Anterior gradient protein 3 presents a mixed chemical problem at this site. A helix sets oily and aromatic side chains among charged ones, while a nearby strand and its loops offer backbone groups for hydrogen bonding. A binder, here a nanobody, has to make up for the water it displaces from both.

The target sequence is: IAIKKEKRPPQTLSRGWGDDITWVQTYEEGLFYAQKSKKPLMVIHHLEDCQYSQALKKVFAQNEEIQEMAQNKFIMLNLMHETTDKNLSPDGQYVPRIMFVDPSLTVRADIAGRYSNRLYTYEPRDLPLLIENMKKALRLIQSEL

The starting nanobody is: EVQLVESGGGVVQPGGSLRLSCAASGFTLSDYVMYWYRQAAGIERELIAAIDTGGRTFYVDSVKGRFTISRDNSENTMYLQMNSLRAEDTGLYYCARLVPRRLPGGPVKLVHSWGQGTLVTVSS

Every structure and binding effect described here is a computational prediction, not a measurement. Numbering runs sequentially along each chain and follows no antibody scheme.

At the start, the nanobody's framework and its CDR1 and CDR2 loops cover the target helix around E28, F32 and Q35. Its CDR3 loop pairs, backbone to backbone, with target L105 and V107. Each round mutates the parent sequence, meaning the best nanobody so far.

## Round 1: P100Y

P100, in CDR3, only grazes target N87. The predicted consequence of P100Y for complex formation is essentially nil, so the parent sequence stays. The tyrosine hydrogen-bonds to target Y27 and D85, but contacts elsewhere disappear, possibly cancelling the benefit.

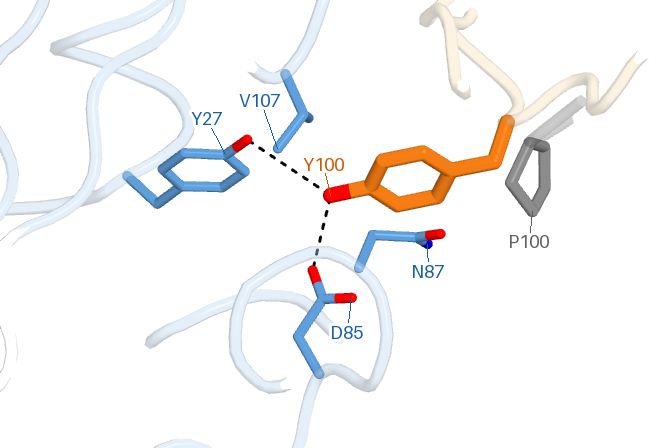
P100Y near target Y27, D85 and N87, with the old side chain gray, the new one orange and target residues blue. In every panel, a dashed line is a polar contact in that particular model; the text goes by what most predictions agree on, which may be fewer bonds.

## Round 2: L110Y

L110, in CDR3, rests against target L31 and L105. L110Y yields a binder predicted to grip more firmly, and it becomes the parent sequence. The ring keeps those contacts and adds packing and a hydrogen bond with target Y27, which probably explains the gain.

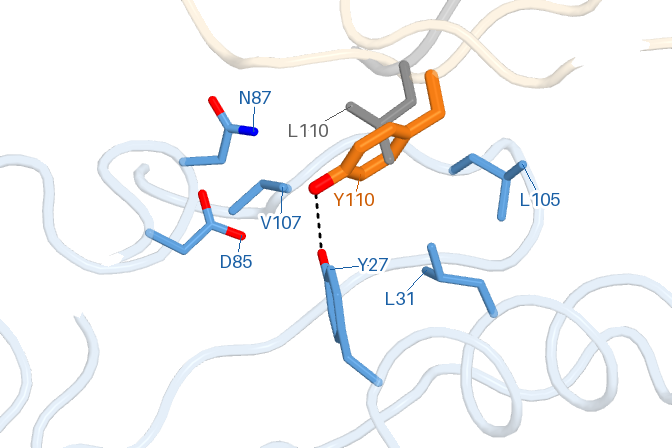
L110Y beside target Y27, L31 and L105.

## Round 3: V33F/Y110L

V33, in CDR1, touches target E28, while Y110 holds the new link to target Y27. In the model, V33F/Y110L seems slightly favorable to binding and is carried forward. Binder F33 reaches target F32 as well as E28. With leucine restored, only V33F differs from the start, so the gain over that design belongs to phenylalanine, perhaps because it covers more helix.

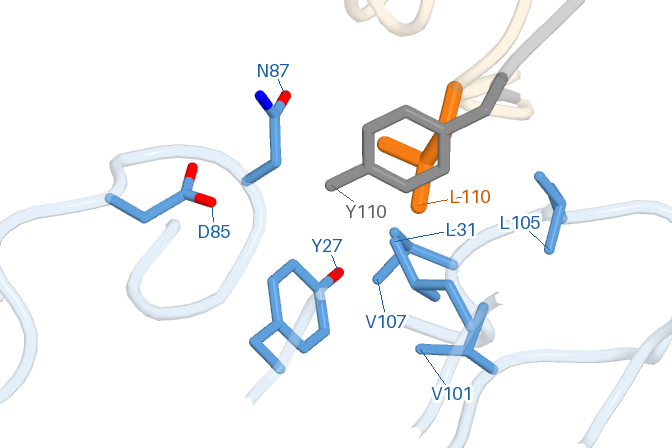
Y110L among target Y27, L31, L105 and V107.

## Round 4: F33Y

Binder F33 lies against target E28 and F32. According to the prediction, F33Y makes the binder worse at holding the target, and it is dropped. The tyrosine meets target Y27, E28 and D85, the nanobody shifts, and framework Y37 loses its hydrogen bond to target Q35. The hydroxyl may be hard to accommodate in the original arrangement.

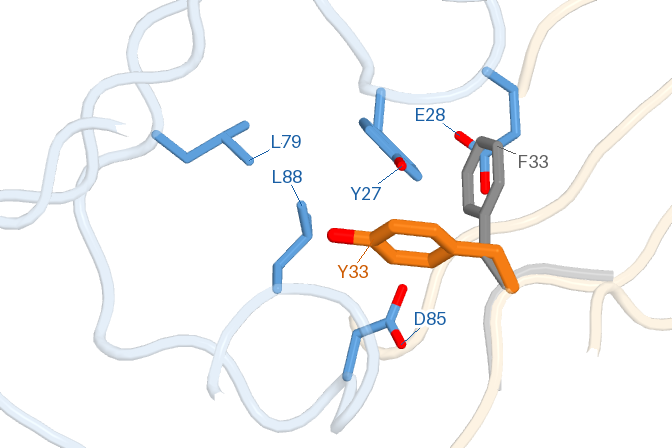
F33Y near target Y27, E28 and D85, with the old binder laid onto the new pose.

## Round 5: F58L/V108A/L110M

F58, in CDR2, covers target E29, F32 and Y33. In CDR3, V108 touches target N87 and V107, and L110 touches target L31, L105 and V107. Against the parent sequence, this variant loses on predicted affinity. The backbone pairing survives, but each new side chain reaches less of the target. Thinner packing is a plausible cause, though no mutation can be singled out.

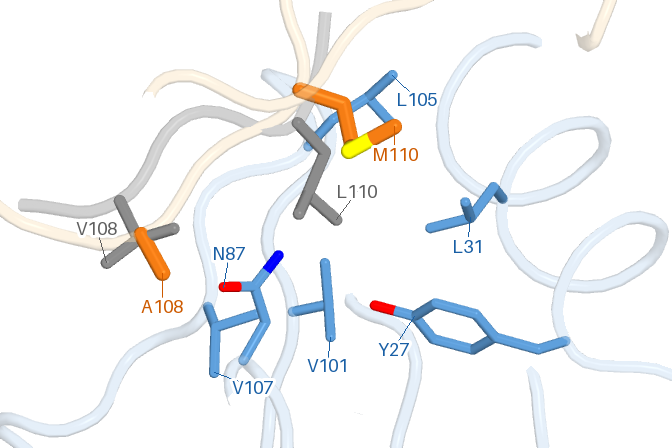
L110M and V108A near target L31, N87, L105 and V107.

## Round 6: F33Y/Y35I/L98H

Binder F33 contacts target E28 and F32, Y35 in CDR1 hydrogen-bonds to target Q35, and L98 in CDR3 touches target L31. Introduce these mutations and what you get is a steep decline in predicted binding. No reliable arrangement of the complex emerges, so contacts cannot explain the loss.

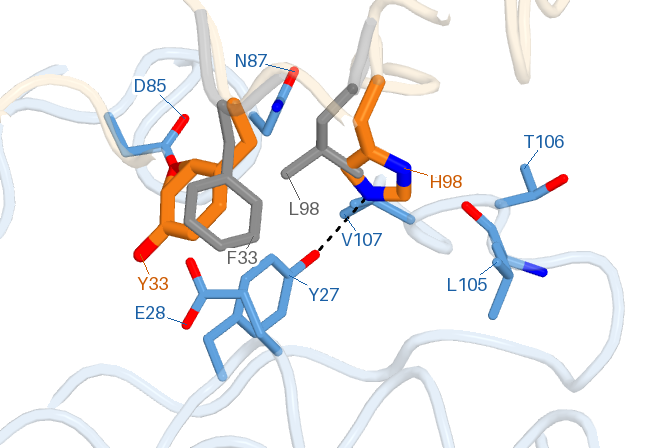
L98H and F33Y near target Y27, E28 and L105, with the old binder laid onto the new pose.

## Round 7: F58D

Binder F58 spans target E29, F32 and Y33. The computed consequence of F58D is a large loss of binding. The model cannot place the nanobody with confidence, but replacing a broad ring with a negative charge near target E29 would be expected to remove packing and add repulsion.

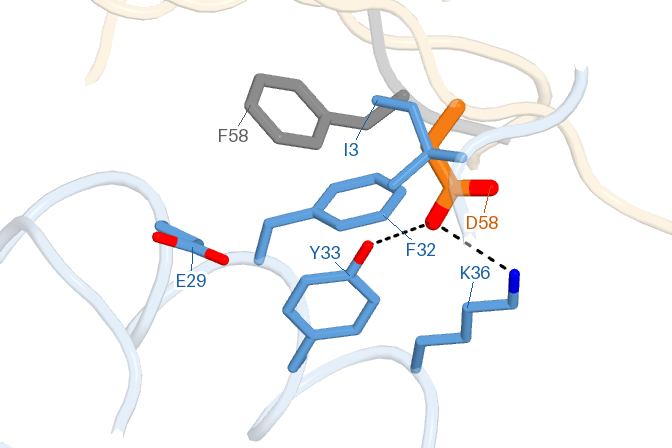
F58D beside target E29, F32 and Y33.

## Round 8: Y35A/R56Y/F58L

Binder Y35 bonds to target Q35, R56 in CDR2 brushes target T26, and F58 sits on the helix. Mutating all three yields a binder predicted to grip far less firmly. Its placement is uncertain, so the loss of two aromatic contacts is only a candidate explanation.

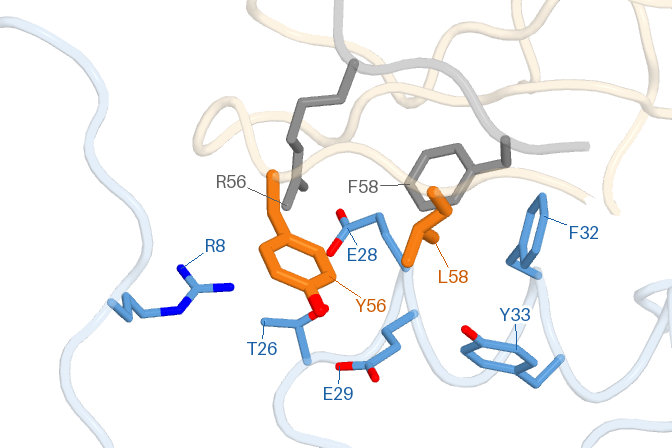
F58L and R56Y near target T26, E29, F32 and Y33.

## Round 9: T57P/P107N/V111L

T57, in CDR2, has no lasting target contact. In CDR3, P107 skims target T106 and V111 touches target L105. This combination appears strongly favorable to modelled binding and becomes the parent sequence.

Binder N107 nestles against target T106, R108 and D110 and hydrogen-bonds to the backbone of target A109 and D110. Its small amide suits exposed peptide groups. Neither P57 nor L111 keeps a steady hold on the target, making asparagine the likeliest contributor, although this round does not isolate it.

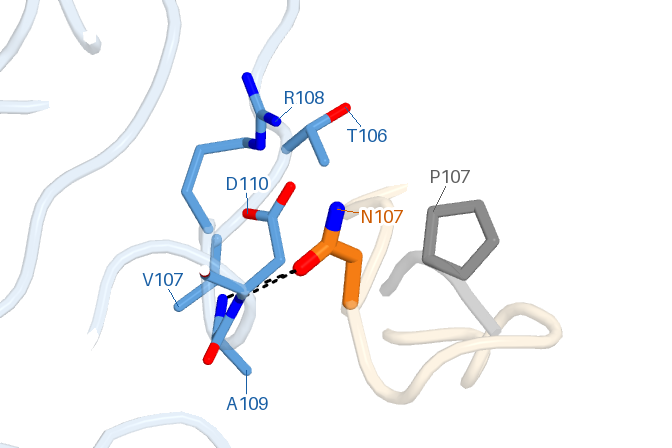
P107N alongside target T106 through D110.

## Round 10: F33Y/N107G

Binder F33 now touches target E28 and E29, and N107 bonds to the target backbone. According to the prediction, F33Y/N107G makes the binder much worse at holding the target. Glycine has no side chain to keep those bonds, and tyrosine again accompanies a shifted nanobody. Both probably contribute.

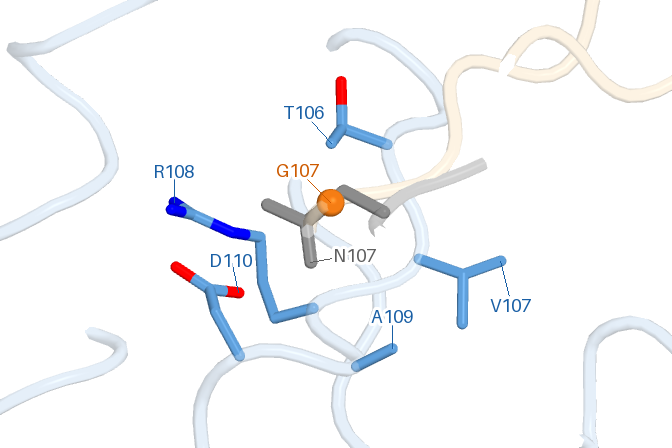
N107G alongside target T106 through D110.

## Round 11: N107P

Binder N107 engages target T106 and R108 through D110. Against the parent sequence, the N107P variant loses on computed affinity. Proline retains only packing against target D110 and cannot donate a hydrogen bond. This single reversal shows that asparagine contributes to the gain in round 9, probably through its bonds to the backbone.

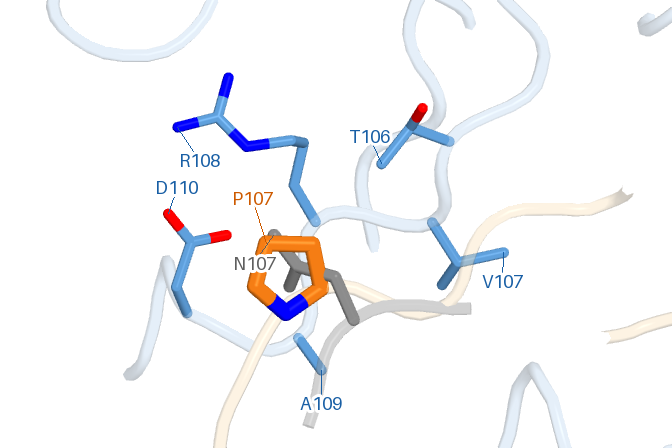
N107P near target T106, A109 and D110.

## Round 12: F58D/V108I

Binder F58 covers target E29, F32 and Y33, while V108 meets target N87 and V107. Introduce F58D/V108I and predicted binding falls sharply. Isoleucine preserves valine's contacts. Aspartate gains a hydrogen bond to target Y33 but sits close to the negative target E29, making it the likelier culprit, in line with round 7.

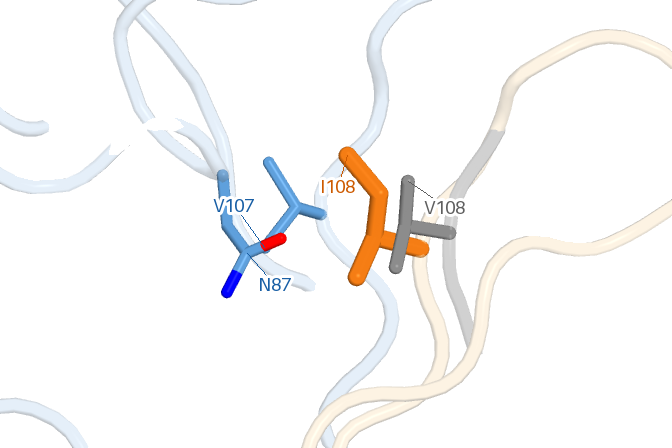
V108I beside target N87 and V107.

## Round 13: Y35N/V108L/L110W

Binder Y35 now lightly touches the helix, V108 meets target N87 and V107, and L110 meets target L31 and L105. The predicted consequence of these mutations is a large loss of binding. Tryptophan bonds to target Y27, as tyrosine does in round 2, so bulk at 110 is not clearly to blame. The cost may lie with binder N35, which has no steady partner, or L108, which loses packing against target V107.

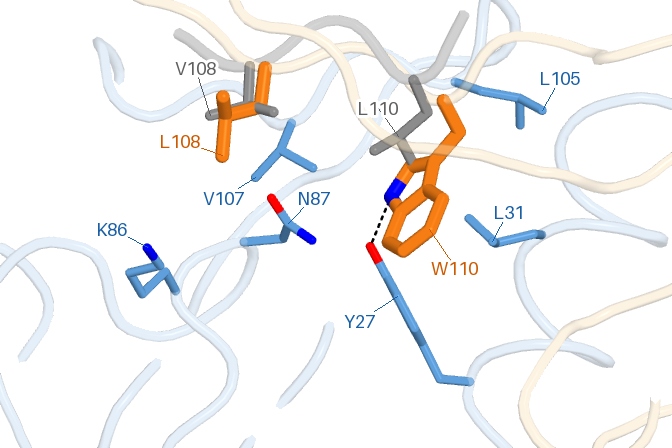
L110W and V108L near target Y27, L31, N87 and V107.

## Round 14: F33K/A50M/V108Y

Binder F33 touches target E28 and E29, A50 in CDR2 touches target F32, and V108 touches target N87 and V107. These mutations yield a binder expected to grip far less firmly. There is no trustworthy geometry to inspect, so crowding at positions 50 and 108 remains a guess.

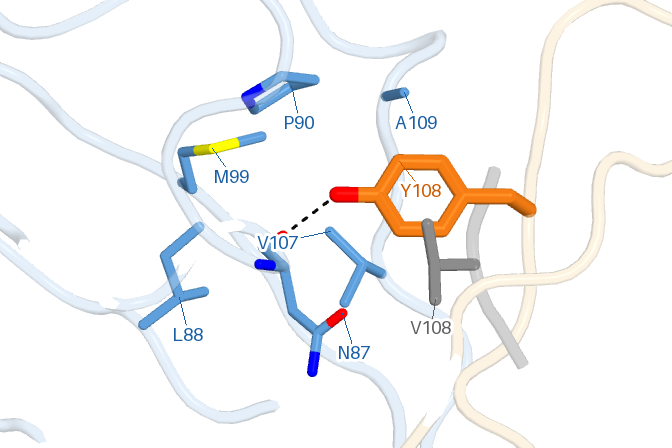
V108Y near target N87, P90 and V107.

## Round 15: G106M/N107Y

G106, in CDR3, scarcely reaches target A109, while N107 bonds to the backbone of target A109 and D110. In the model, G106M/N107Y seems unfavorable to binding. Methionine settles against target A109, and tyrosine reaches target I141 and bonds to D110. The added contact apparently fails to replace asparagine's bonds to the backbone.

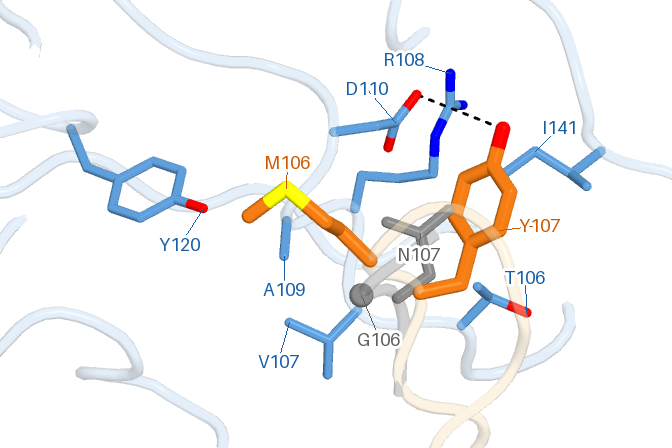
N107Y and G106M near target A109, D110 and I141.

## Round 16: F58Y/N107W/V108F

Binder F58 covers the helix, N107 lies along target T106 to D110, and V108 pairs with target V107. According to the prediction, these mutations leave the binder worse at holding the target. Y58 keeps the same partners, but W107 turns toward target K86 and N87 and takes over the backbone pairing, while F108 moves to target T106. The larger rings may push CDR3 out of register.

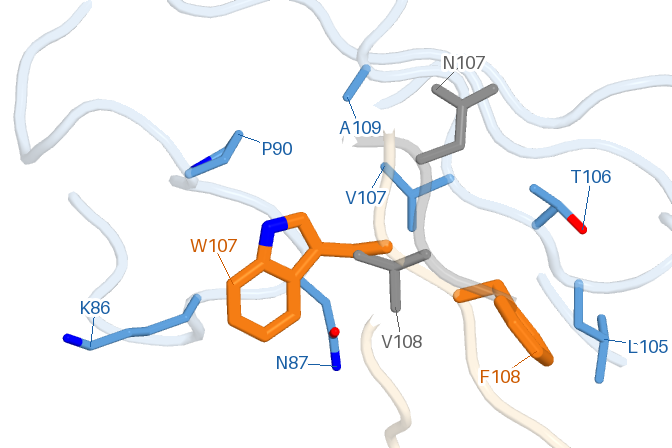
N107W and V108F near target K86, N87, T106 and V107.

## Round 17: F33Y/N107F/K109R

Binder F33 rests on target E28 and E29. N107 bonds to the target backbone at A109 and D110, and K109 does so at S104. Against the parent sequence, this variant loses heavily on predicted affinity. Arginine adds hydrogen bonds to target T106 and S143, but phenylalanine cannot make asparagine's bonds. The nanobody also shifts, as in round 4, losing the salt bridge from binder R56 to target E29. These losses probably outweigh the additions.

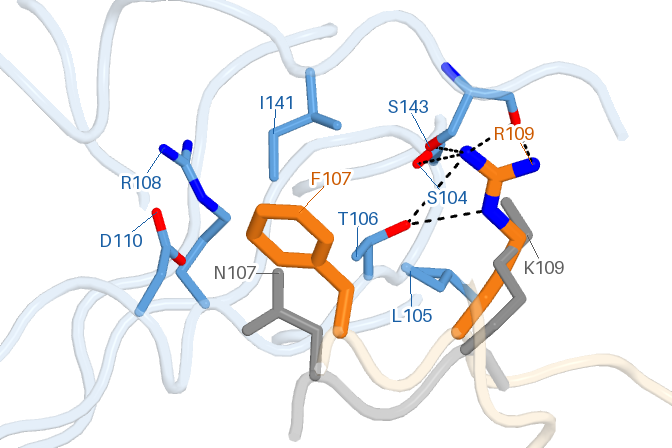
N107F and K109R near target S104, T106, D110 and S143.

## What the target asks of a binder

The best design comes from round 9 and carries V33F/T57P/P107N/V111L. It is predicted to bind far better than the start, with a confidently modelled interface.

Its sequence is: EVQLVESGGGVVQPGGSLRLSCAASGFTLSDYFMYWYRQAAGIERELIAAIDTGGRPFYVDSVKGRFTISRDNSENTMYLQMNSLRAEDTGLYYCARLVPRRLPGGNVKLLHSWGQGTLVTVSS

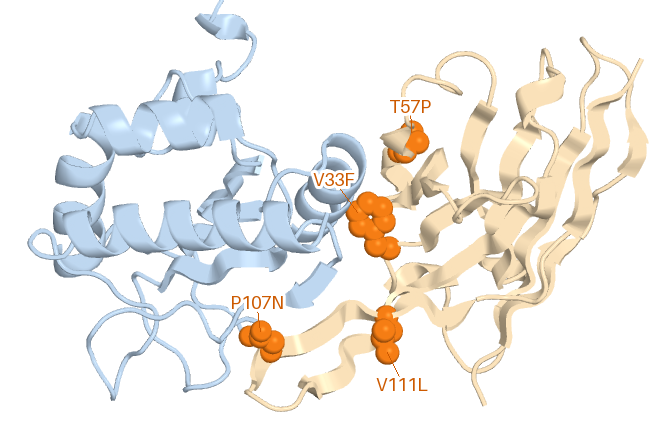
The final complex, with the target pale blue, the binder pale orange and side chains that differ from the start as orange spheres.

On the helix, the predictions favor phenylalanine at binder positions 33 and 58. Around them, binder L47 and A50 cover target F32, Y37 hydrogen-bonds to target Q35, and R56 and D61 form salt bridges with target E29 and K36, respectively.

Along the strand, they favor asparagine at 107 to meet the target backbone, with valine at 108 and leucine at 110 supplying packing beside the paired backbones. Tyrosine at 110 also helps in the starting design, but it is untested alongside F33.

The predictions argue against tyrosine at 33, aspartate at 58 and proline at 107. Variants with glycine or an aromatic ring at 107, or with any tested replacement at 35 or 108, also fare worse, though always in company with other mutations.